Researcher: The target is a YHS domain-containing protein from Armatimonadota, possibly a single domain of it.

Target sequence: MQLADYTNDKGEIVCPVMGTIIKDKSKAVGTYDFEGKRYYFCCGGCPELFEADPAKYSDGKALEPETKTDEHDH

Starting antibody Fv: VH: QVKLVESGGGVVQPGRSLRLSCEASGFSVSNKTMHWVRQAPGKGLEWVAVIQGTQDNRYYADSVKGRFTISRDNSKNTVFMQMDSLRAEDTAVYYCHRLRYTPYTAFSYWGQGTLVTVSS VL: DIQMTQSPSTLSASVGDRVTITCRASQFIDFFLAWYQQKPGKAPKLLIYKATNLASGVPSRFSGSGSETHFTLTISSLQPDDVATYYCQEQFSTARTFGQGTKVEIK

The two are predicted to dock like this:
Amino acid sequence: MQLADYTNDKGEIVCPVMGTIIKDKSKAVGTYDFEGKRYYFCCGGCPELFEADPAKYSDGKALEPETKTDEHDH
Amino acid sequence: QVKLVESGGGVVQPGRSLRLSCEASGFSVSNKTMHWVRQAPGKGLEWVAVIQGTQDNRYYADSVKGRFTISRDNSKNTVFMQMDSLRAEDTAVYYCHRLRYTPYTAFSYWGQGTLVTVSS
Amino acid sequence: DIQMTQSPSTLSASVGDRVTITCRASQFIDFFLAWYQQKPGKAPKLLIYKATNLASGVPSRFSGSGSETHFTLTISSLQPDDVATYYCQEQFSTARTFGQGTKVEIK
Repeated sequence: MQLADYTNDKGEIVCPVMGTIIKDKSKAVGTYDFEGKRYYFCCGGCPELFEADPAKYSDGKALEPETKTDEHDH
Repeated sequence: QVKLVESGGGVVQPGRSLRLSCEASGFSVSNKTMHWVRQAPGKGLEWVAVIQGTQDNRYYADSVKGRFTISRDNSKNTVFMQMDSLRAEDTAVYYCHRLRYTPYTAFSYWGQGTLVTVSS
Repeated sequence: DIQMTQSPSTLSASVGDRVTITCRASQFIDFFLAWYQQKPGKAPKLLIYKATNLASGVPSRFSGSGSETHFTLTISSLQPDDVATYYCQEQFSTARTFGQGTKVEIK
């Protein structure tokens, strides 16, 4: 089984919850496989947020600049 | 009805081992973040261990690292903590804990706790 | 590891008083801060999650504020049912460190 790492448009591994670039995968705080991709996290609480609603975070929309949505995760 | 039930506590001599179990109902432990938290008699809360994610990433408090191992068996819907080389300072009530977010709130689930006493 | 320092360690107040408990993190933890209430012989109860959000079923006299490293739990009007020990917990590091606790008593 091969899973692609979740990355930003520049090919960098980023935390899907916080947007932090993770330069070293071995230093990530947790991983989560969802819909054929492996997600890496920057902080201990990020996996708990992600696991509650993976679809919310998995497409990168949670990392876009604020547009006054109902979601106020920052 | 989410319920967490810990078991496996008891009185043991220093240097011995115990295995704690946390049986969950009302949700699947698979891929969920699950914690062990302990509280020595008359003392505060101390985080001990976590298992999280689809790859079962495990992290431990420095005070137990190398001696304790968190694991889970999804077919039994149970989280375990193997406690080796027990010491007097490990005497505590051990809680299984989960924090579950929703869009509108969060739920904190705790078991009743299981007492581990390490004494000669 | 992150150190979480609560103050005060103990607090005596009268029914109706405004009570403030502080929690200071030794490093940045963003909004990853929870507050718990614990009564003797019972498991902790979540009061506040993500620093400022009131958990379901918690009375509105409880509120959380702060971000980054300095956080406050406030009880706007202390009630007898609020006699308990209160803990903050950071949820930013792998260690998820608790503060040492604040015991609240009625005078």

Modeller: All structures and binding effects here come from prediction, not measurement.

Researcher: Numbering sequentially along each chain, the first replacement is VL aspartate 30 to glutamate. The aspartate grazes target Met18. What happens?

Modeller: Predicted affinity is higher, and this design becomes the template. Glu30 lies near target Glu66, a like charge that hardly explains the gain. The benefit may be indirect, since VL Phe31 now rests against target Glu64 and VL Lys50 forms a salt bridge with it.

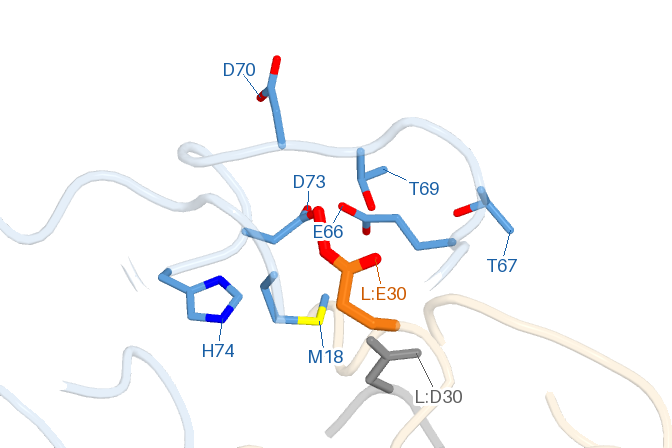
VL aspartate 30 to glutamate near target Met18 and Glu66, with the old side chain gray, the new one orange and target residues blue. Here and below, any dashes link polar atoms that lie close in one sampled model; a bond that most other predictions lack is treated as absent in the text.

Researcher: What about VL phenylalanine 32 to tryptophan? The phenylalanine lies against target Met18, Cys43, Gly45, Cys46 and Leu49.

Modeller: Predicted binding is improved, so the template takes the tryptophan. It touches the same residues, and its larger ring probably covers this nonpolar patch more fully. Across the interface, VH Gln52 takes over from VH Asn57 in bonding to the target's Thr31 backbone.

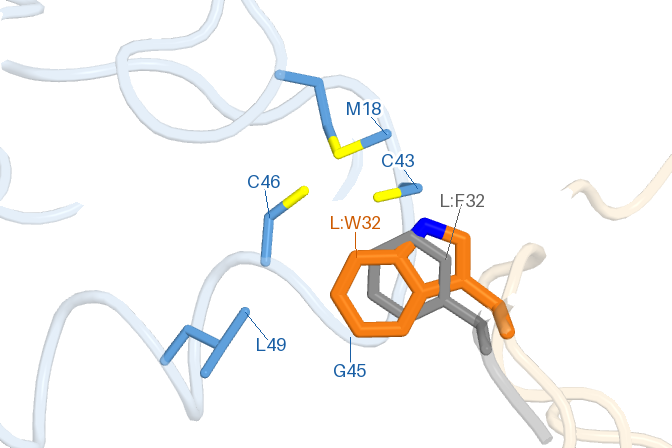
VL phenylalanine 32 to tryptophan among target Met18, Cys43, Gly45, Cys46 and Leu49.

Researcher: VH lysine 32 to tyrosine? The lysine only brushes target Glu51.

Modeller: That ranks much worse. The tyrosine packs against Glu51, but VH His35 loses its hydrogen bond to target Glu48, and VL Trp32 slips off target Met18 and Cys46. The ring may shift the fit, and it removes a positive charge beside an acidic helix.

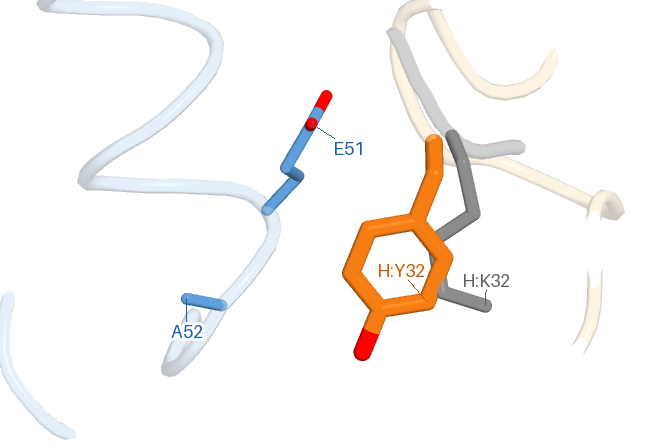
VH lysine 32 to tyrosine beside target Glu51 and Ala52.

Researcher: VH leucine 99, in CDR-H3, scarcely reaches target Glu48. How does leucine 99 to asparagine fare?

Modeller: Predicted binding is essentially unchanged, and the template keeps leucine. Asparagine makes equally little contact, which suggests that this position need not be hydrophobic.

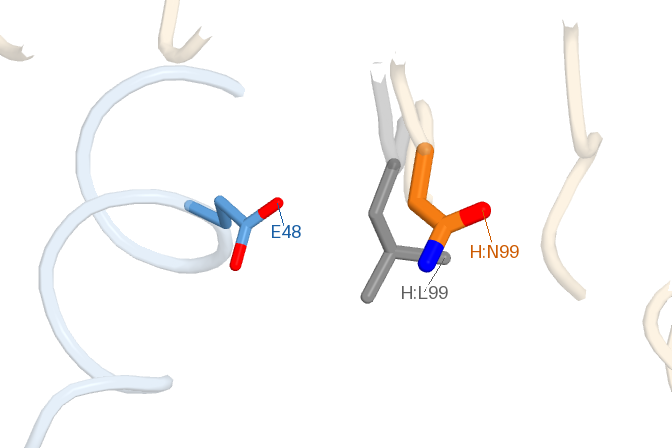
VH leucine 99 to asparagine near target Glu48.

Researcher: The next design combines VH threonine 54 to arginine, asparagine 57 to threonine and tyrosine 59 to glutamine with VL phenylalanine 92 to leucine. The old VH residues hydrogen-bond to target Asp33, Thr31 and Gly30, respectively, while Phe92 touches target Cys43 and bonds to Gly44 through its backbone.

Modeller: Predicted affinity is far lower. Arg54 forms a salt bridge with Asp33, but the original VH hydrogen bonds disappear, and Leu92 keeps the backbone bond without the Cys43 contact. The salt bridge apparently cannot offset these losses, though no single replacement can be blamed.

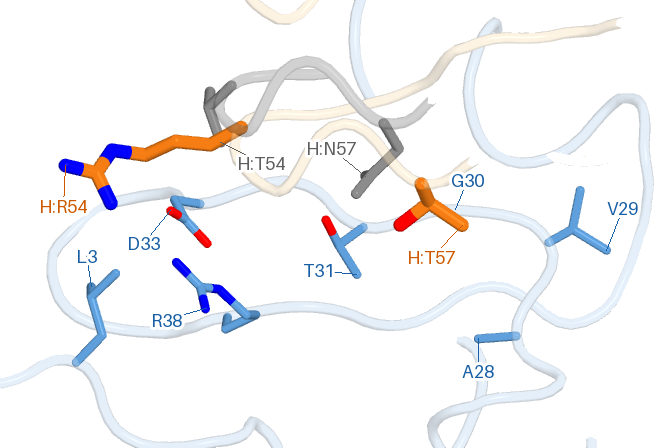
VH threonine 54 to arginine and asparagine 57 to threonine, with target Gly30, Thr31, Asp33 and Arg38.

Researcher: And VH asparagine 31 to isoleucine and threonine 33 to lysine, plus VL tryptophan 32 to asparagine and phenylalanine 92 to glutamine? Asn31 touches target Tyr32, Thr33 contacts target Glu48 and bonds to Glu51, and both VL rings cover target Cys43.

Modeller: The combination is predicted to be very harmful, and no reliable binding arrangement emerges. Removing both rings while lengthening VH residue 33 plausibly disrupts both chains' contacts.

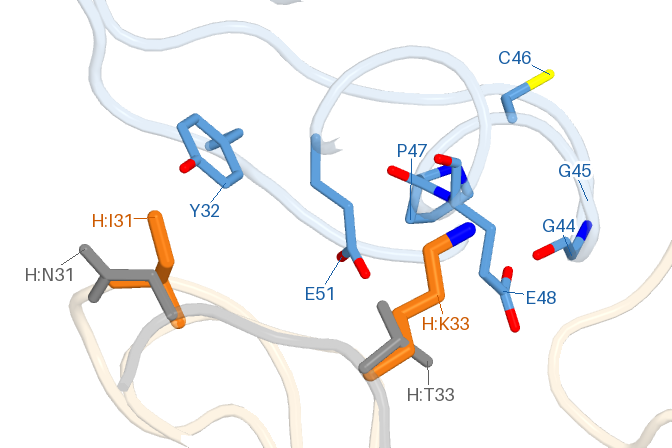
VH threonine 33 to lysine and asparagine 31 to isoleucine, laid onto the template's pose near target Tyr32, Glu48 and Glu51.

Researcher: Take VH glutamine 52 to leucine. The glutamine touches target Gly30 and Pro47 and hydrogen-bonds to the Thr31 backbone.

Modeller: This design ranks worse. Leucine keeps only the Pro47 contact. Its side chain cannot hydrogen-bond, so it probably leaves the edge of the target's strand without a partner.

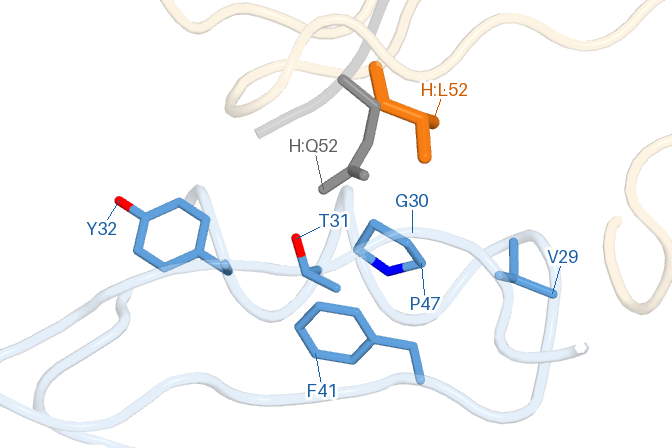
VH glutamine 52 to leucine near target Gly30, Thr31 and Pro47.

Researcher: VH glutamine 55 rests against target Arg38 and hydrogen-bonds to it. What does glutamine 55 to aspartate do?

Modeller: Predicted binding is sharply reduced. Despite its opposite charge, aspartate holds no lasting contact with the target, and neighbouring VH Thr54 loses its packing against target Asp33. It may be too short to reach Arg38, or be repelled by Asp33.

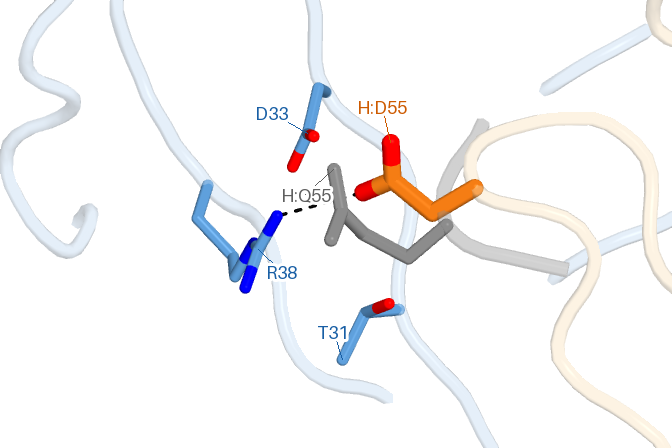
VH glutamine 55 to aspartate near target Thr31, Asp33 and Arg38.

Researcher: Back at the edge of target Glu48, what about VH leucine 99 to aspartate?

Modeller: It ranks far below the template. The aspartate puts a negative charge near Glu48, which loses its hydrogen bond to VH His35. Since the similarly sized, neutral asparagine is tolerated, charge repulsion is the likely cause.

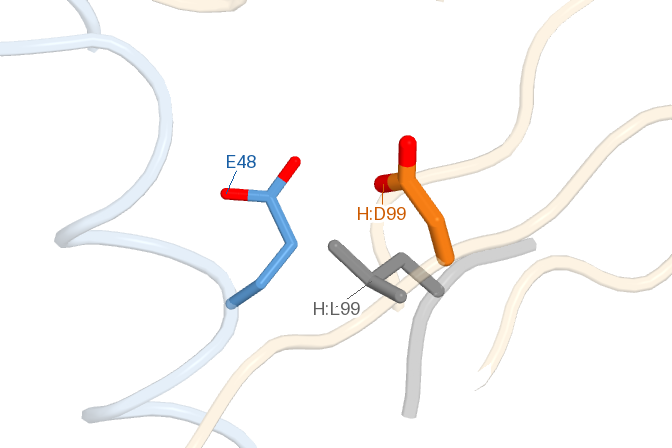
VH leucine 99 to aspartate beside target Glu48.

Researcher: Now VH threonine 33 to arginine, on its own. The threonine packs against target Glu48 and bonds to Glu51 through both side chain and backbone.

Modeller: Predicted affinity is much lower, with no dependable model of the complex. A positive charge might seem suited to these glutamates, but the space probably cannot hold a long side chain. That would also fit the earlier design containing lysine here.

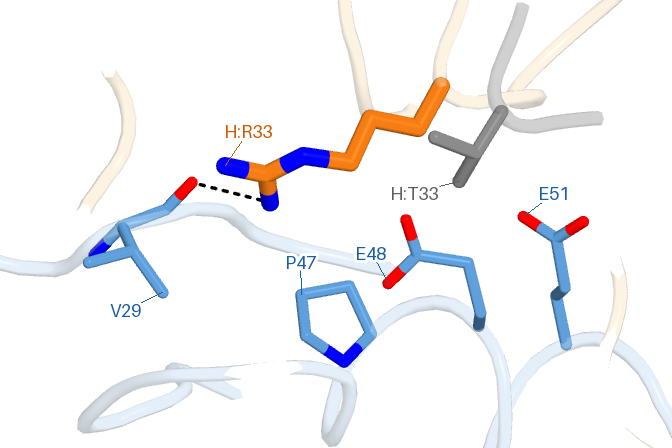
VH threonine 33 to arginine, with target Pro47, Glu48 and Glu51.

Researcher: And VH glutamine 52 to tyrosine, again replacing the contacts with target Gly30, Thr31 and Pro47?

Modeller: That is predicted to be harmful. Tyrosine touches target Val29, Gly44 and Pro47 and bonds to the Gly44 backbone, while VH Thr54 comes off target Tyr32. Like leucine, it gives up the hydrogen bond to the strand, which the new contacts apparently cannot replace.

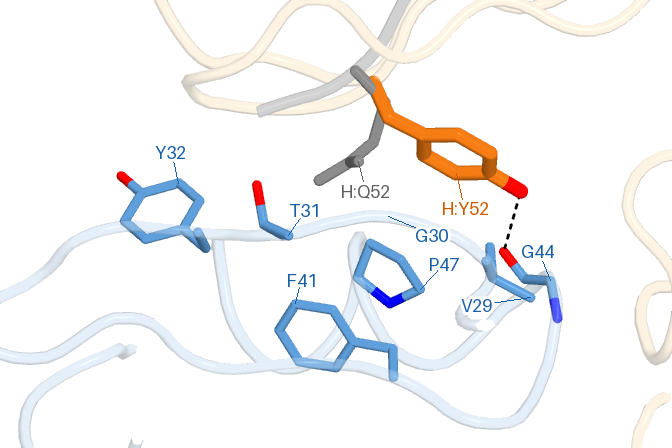
VH glutamine 52 to tyrosine among target Val29, Thr31, Gly44 and Pro47.

Researcher: Another design has VH glutamine 55 to arginine, asparagine 57 to aspartate and phenylalanine 107 to lysine, with VL phenylalanine 28 to serine. Gln55 bonds to target Arg38 and Asn57 to target Thr31; neither phenylalanine has a stable target contact.

Modeller: Predicted binding is improved, and all four enter the template. Arg55 bonds to Thr31 and lies against target Asp33 and Arg38, despite sharing the latter's charge. Asp57 touches target Gly30 and bonds to Thr31's side chain and backbone. Lys107 and Ser28 stay out of contact.

VH Gln52 switches to the target's Val29 backbone and VH Tyr59 adds a bond to Ala28, while VL Arg96 loses its salt bridge with target Glu48. A fuller network along the strand may explain the gain, but the credit cannot be divided.

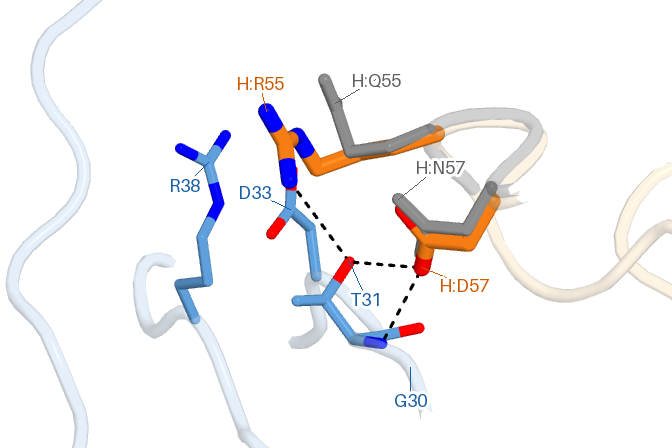
VH glutamine 55 to arginine and asparagine 57 to aspartate beside target Gly30, Thr31, Asp33 and Arg38.

Researcher: Consider VH aspartate 57 to asparagine, tyrosine 101 to leucine and serine 108 to aspartate, with VL glutamine 91 to histidine. Asp57 holds target Thr31, Tyr101 covers target Glu48 and Leu49, Ser108 has no steady contact, and Gln91's backbone bonds to target Gly44 and Gly45.

Modeller: Together they rank worse. Leu101 and His91 preserve those contacts, and Asp108 adds none. Asn57 loses the Thr31 backbone bond, and VH Arg55 and Tyr59 also lose bonds to that stretch. This thinner network may matter, though no replacement is isolated.

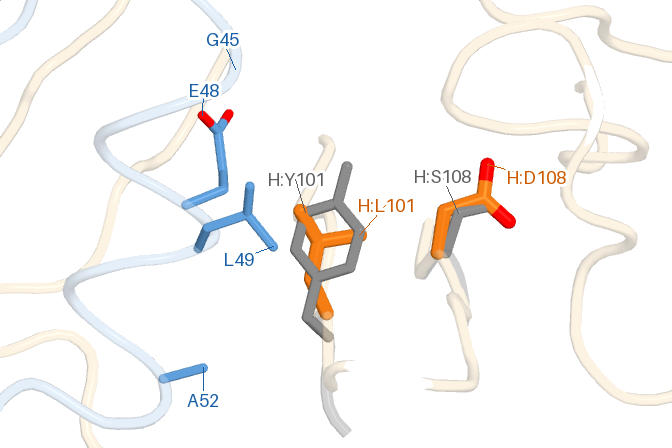
VH tyrosine 101 to leucine and serine 108 to aspartate, with target Gly45, Glu48, Leu49 and Ala52.

Researcher: What about threonine 33 to isoleucine, arginine 55 to proline, aspartate 57 to proline and tyrosine 59 to phenylalanine, all in VH? The old side chains hydrogen-bond to target Glu51, Thr31, Ala28 and Gly30.

Modeller: Predicted binding is greatly reduced. All four new residues touch the target, but their side-chain hydrogen bonds are gone, and the prolines may distort CDR-H2. Packing appears a poor substitute here, even with new salt bridges from VH Arg98 to target Glu51 and VL Arg96 to target Glu48.

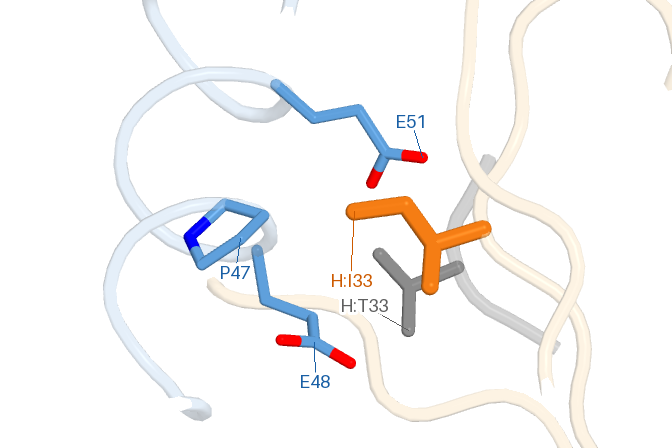
VH threonine 33 to isoleucine beside target Pro47, Glu48 and Glu51.

Researcher: VL threonine 94 to isoleucine? The threonine just skims target Val29.

Modeller: The replacement is predicted to be harmless, with no clear gain, so the template keeps threonine. Isoleucine does pack against Val29, but that contact seems to contribute little.

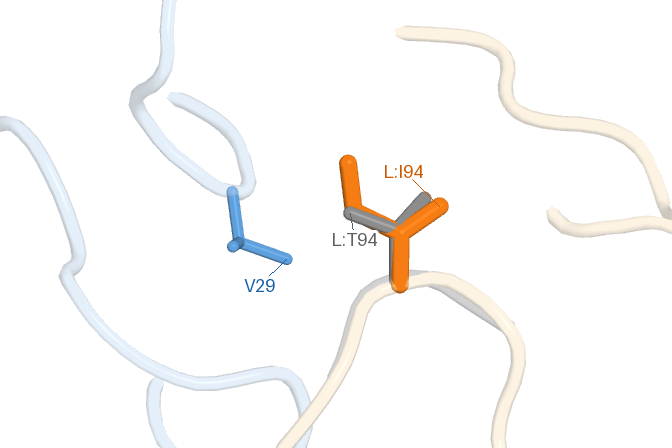
VL threonine 94 to isoleucine next to target Val29.

Researcher: Next come VH glutamine 52 to aspartate and glycine 53 to tryptophan, with VL phenylalanine 92 to leucine and serine 93 to threonine. Gln52 contacts target Val29 and Pro47, Gly53 grazes target Thr31 and Tyr32, and the VL pair sits by target Cys43 and Gly44.

Modeller: This ranks much worse, and its position on the target is uncertain. Tryptophan may not fit where glycine approaches the strand, although the other replacements could contribute.

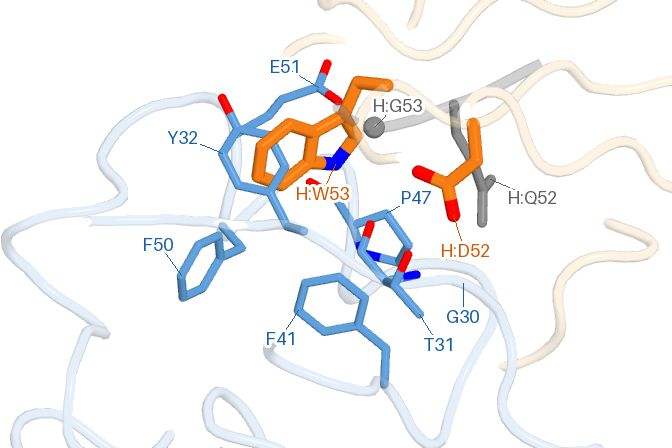
VH glycine 53 to tryptophan and glutamine 52 to aspartate, laid onto the template's pose near target Thr31, Tyr32 and Pro47.

Researcher: How about VH asparagine 31 to histidine, threonine 33 to lysine, histidine 35 to glutamate and threonine 54 to tryptophan? Asn31 and Thr54 touch target Tyr32, while Thr33 and His35 bond to target Glu51 and Glu48, respectively.

Modeller: Predicted affinity is far lower, again without a trustworthy complex. A long residue at VH 33 and an acid facing Glu48 are both plausible causes, but their effects cannot be separated.

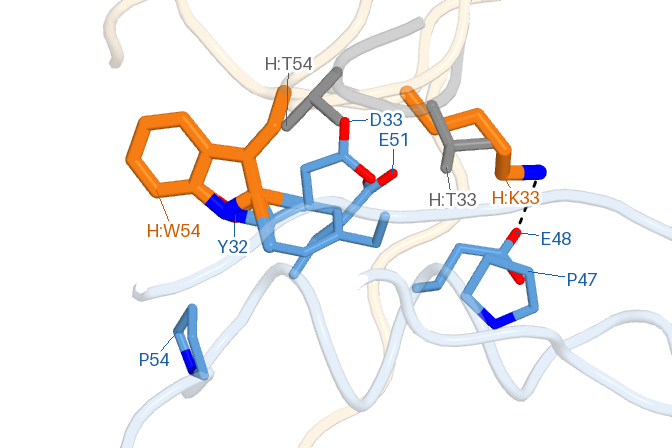
VH threonine 54 to tryptophan and threonine 33 to lysine, with target Tyr32, Asp33, Glu48 and Glu51.

Researcher: And VL serine 93 to proline, where the serine lightly touches target Gly44?

Modeller: That is predicted to be strongly harmful. Pro93 makes a backbone hydrogen bond with Gly44, but VL Phe92 loses its own. Proline's rigid ring probably reshapes CDR-L3 where it pairs with the target's loop.

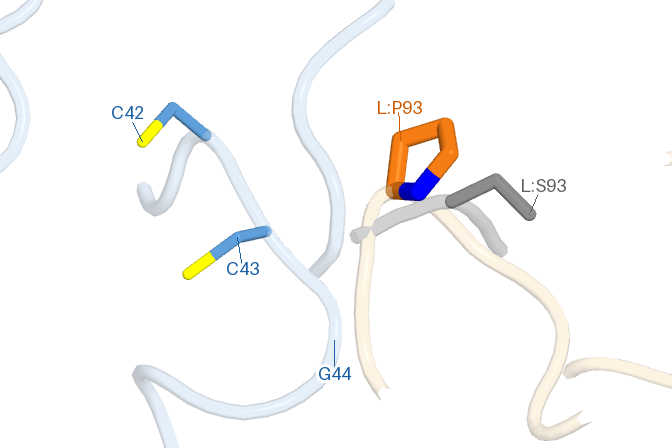
VL serine 93 to proline beside target Cys42, Cys43 and Gly44.

Researcher: Which design comes out best overall?

Modeller: The template carrying VL Ser28, Glu30 and Trp32 with VH Arg55, Asp57 and Lys107. It ranks far better than the start, and its interface is predicted with confidence.

Its sequence is: VH: QVKLVESGGGVVQPGRSLRLSCEASGFSVSNKTMHWVRQAPGKGLEWVAVIQGTRDDRYYADSVKGRFTISRDNSKNTVFMQMDSLRAEDTAVYYCHRLRYTPYTAKSYWGQGTLVTVSS VL: DIQMTQSPSTLSASVGDRVTITCRASQSIEFWLAWYQQKPGKAPKLLIYKATNLASGVPSRFSGSGSETHFTLTISSLQPDDVATYYCQEQFSTARTFGQGTKVEIK

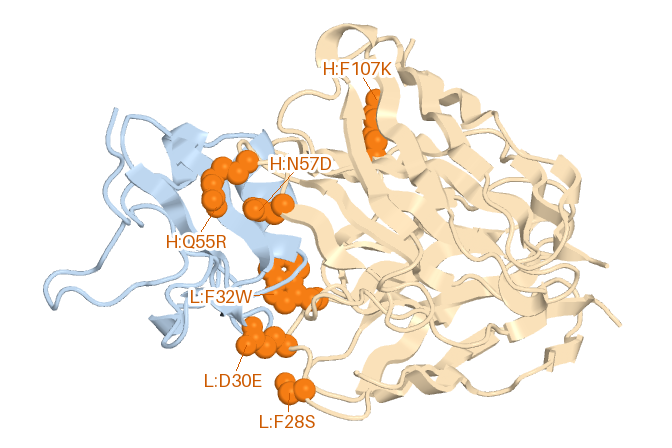
The final complex, with the target pale blue, the binder pale orange and side chains differing from the start as orange spheres.

Researcher: So what does this target want from a binder?

Modeller: The predictions favor a large aromatic at VL 32 over the target's Met18, Cys43 and Leu49 patch, with VL 91 and 92 pairing their backbones with target Gly44 and Gly45. Along target Ala28 to Asp33, they favor hydrogen-bonding side chains at VH 52, 54, 55, 57 and 59. Facing target Glu48 and Glu51, they favor keeping the small, polar VH Thr33 and the bond from VH His35.

They argue against long basic residues at VH 33, tyrosine at VH 32, aspartate at VH 55 or 99, proline at VL 93, and trading hydrogen bonds to the strand for extra packing.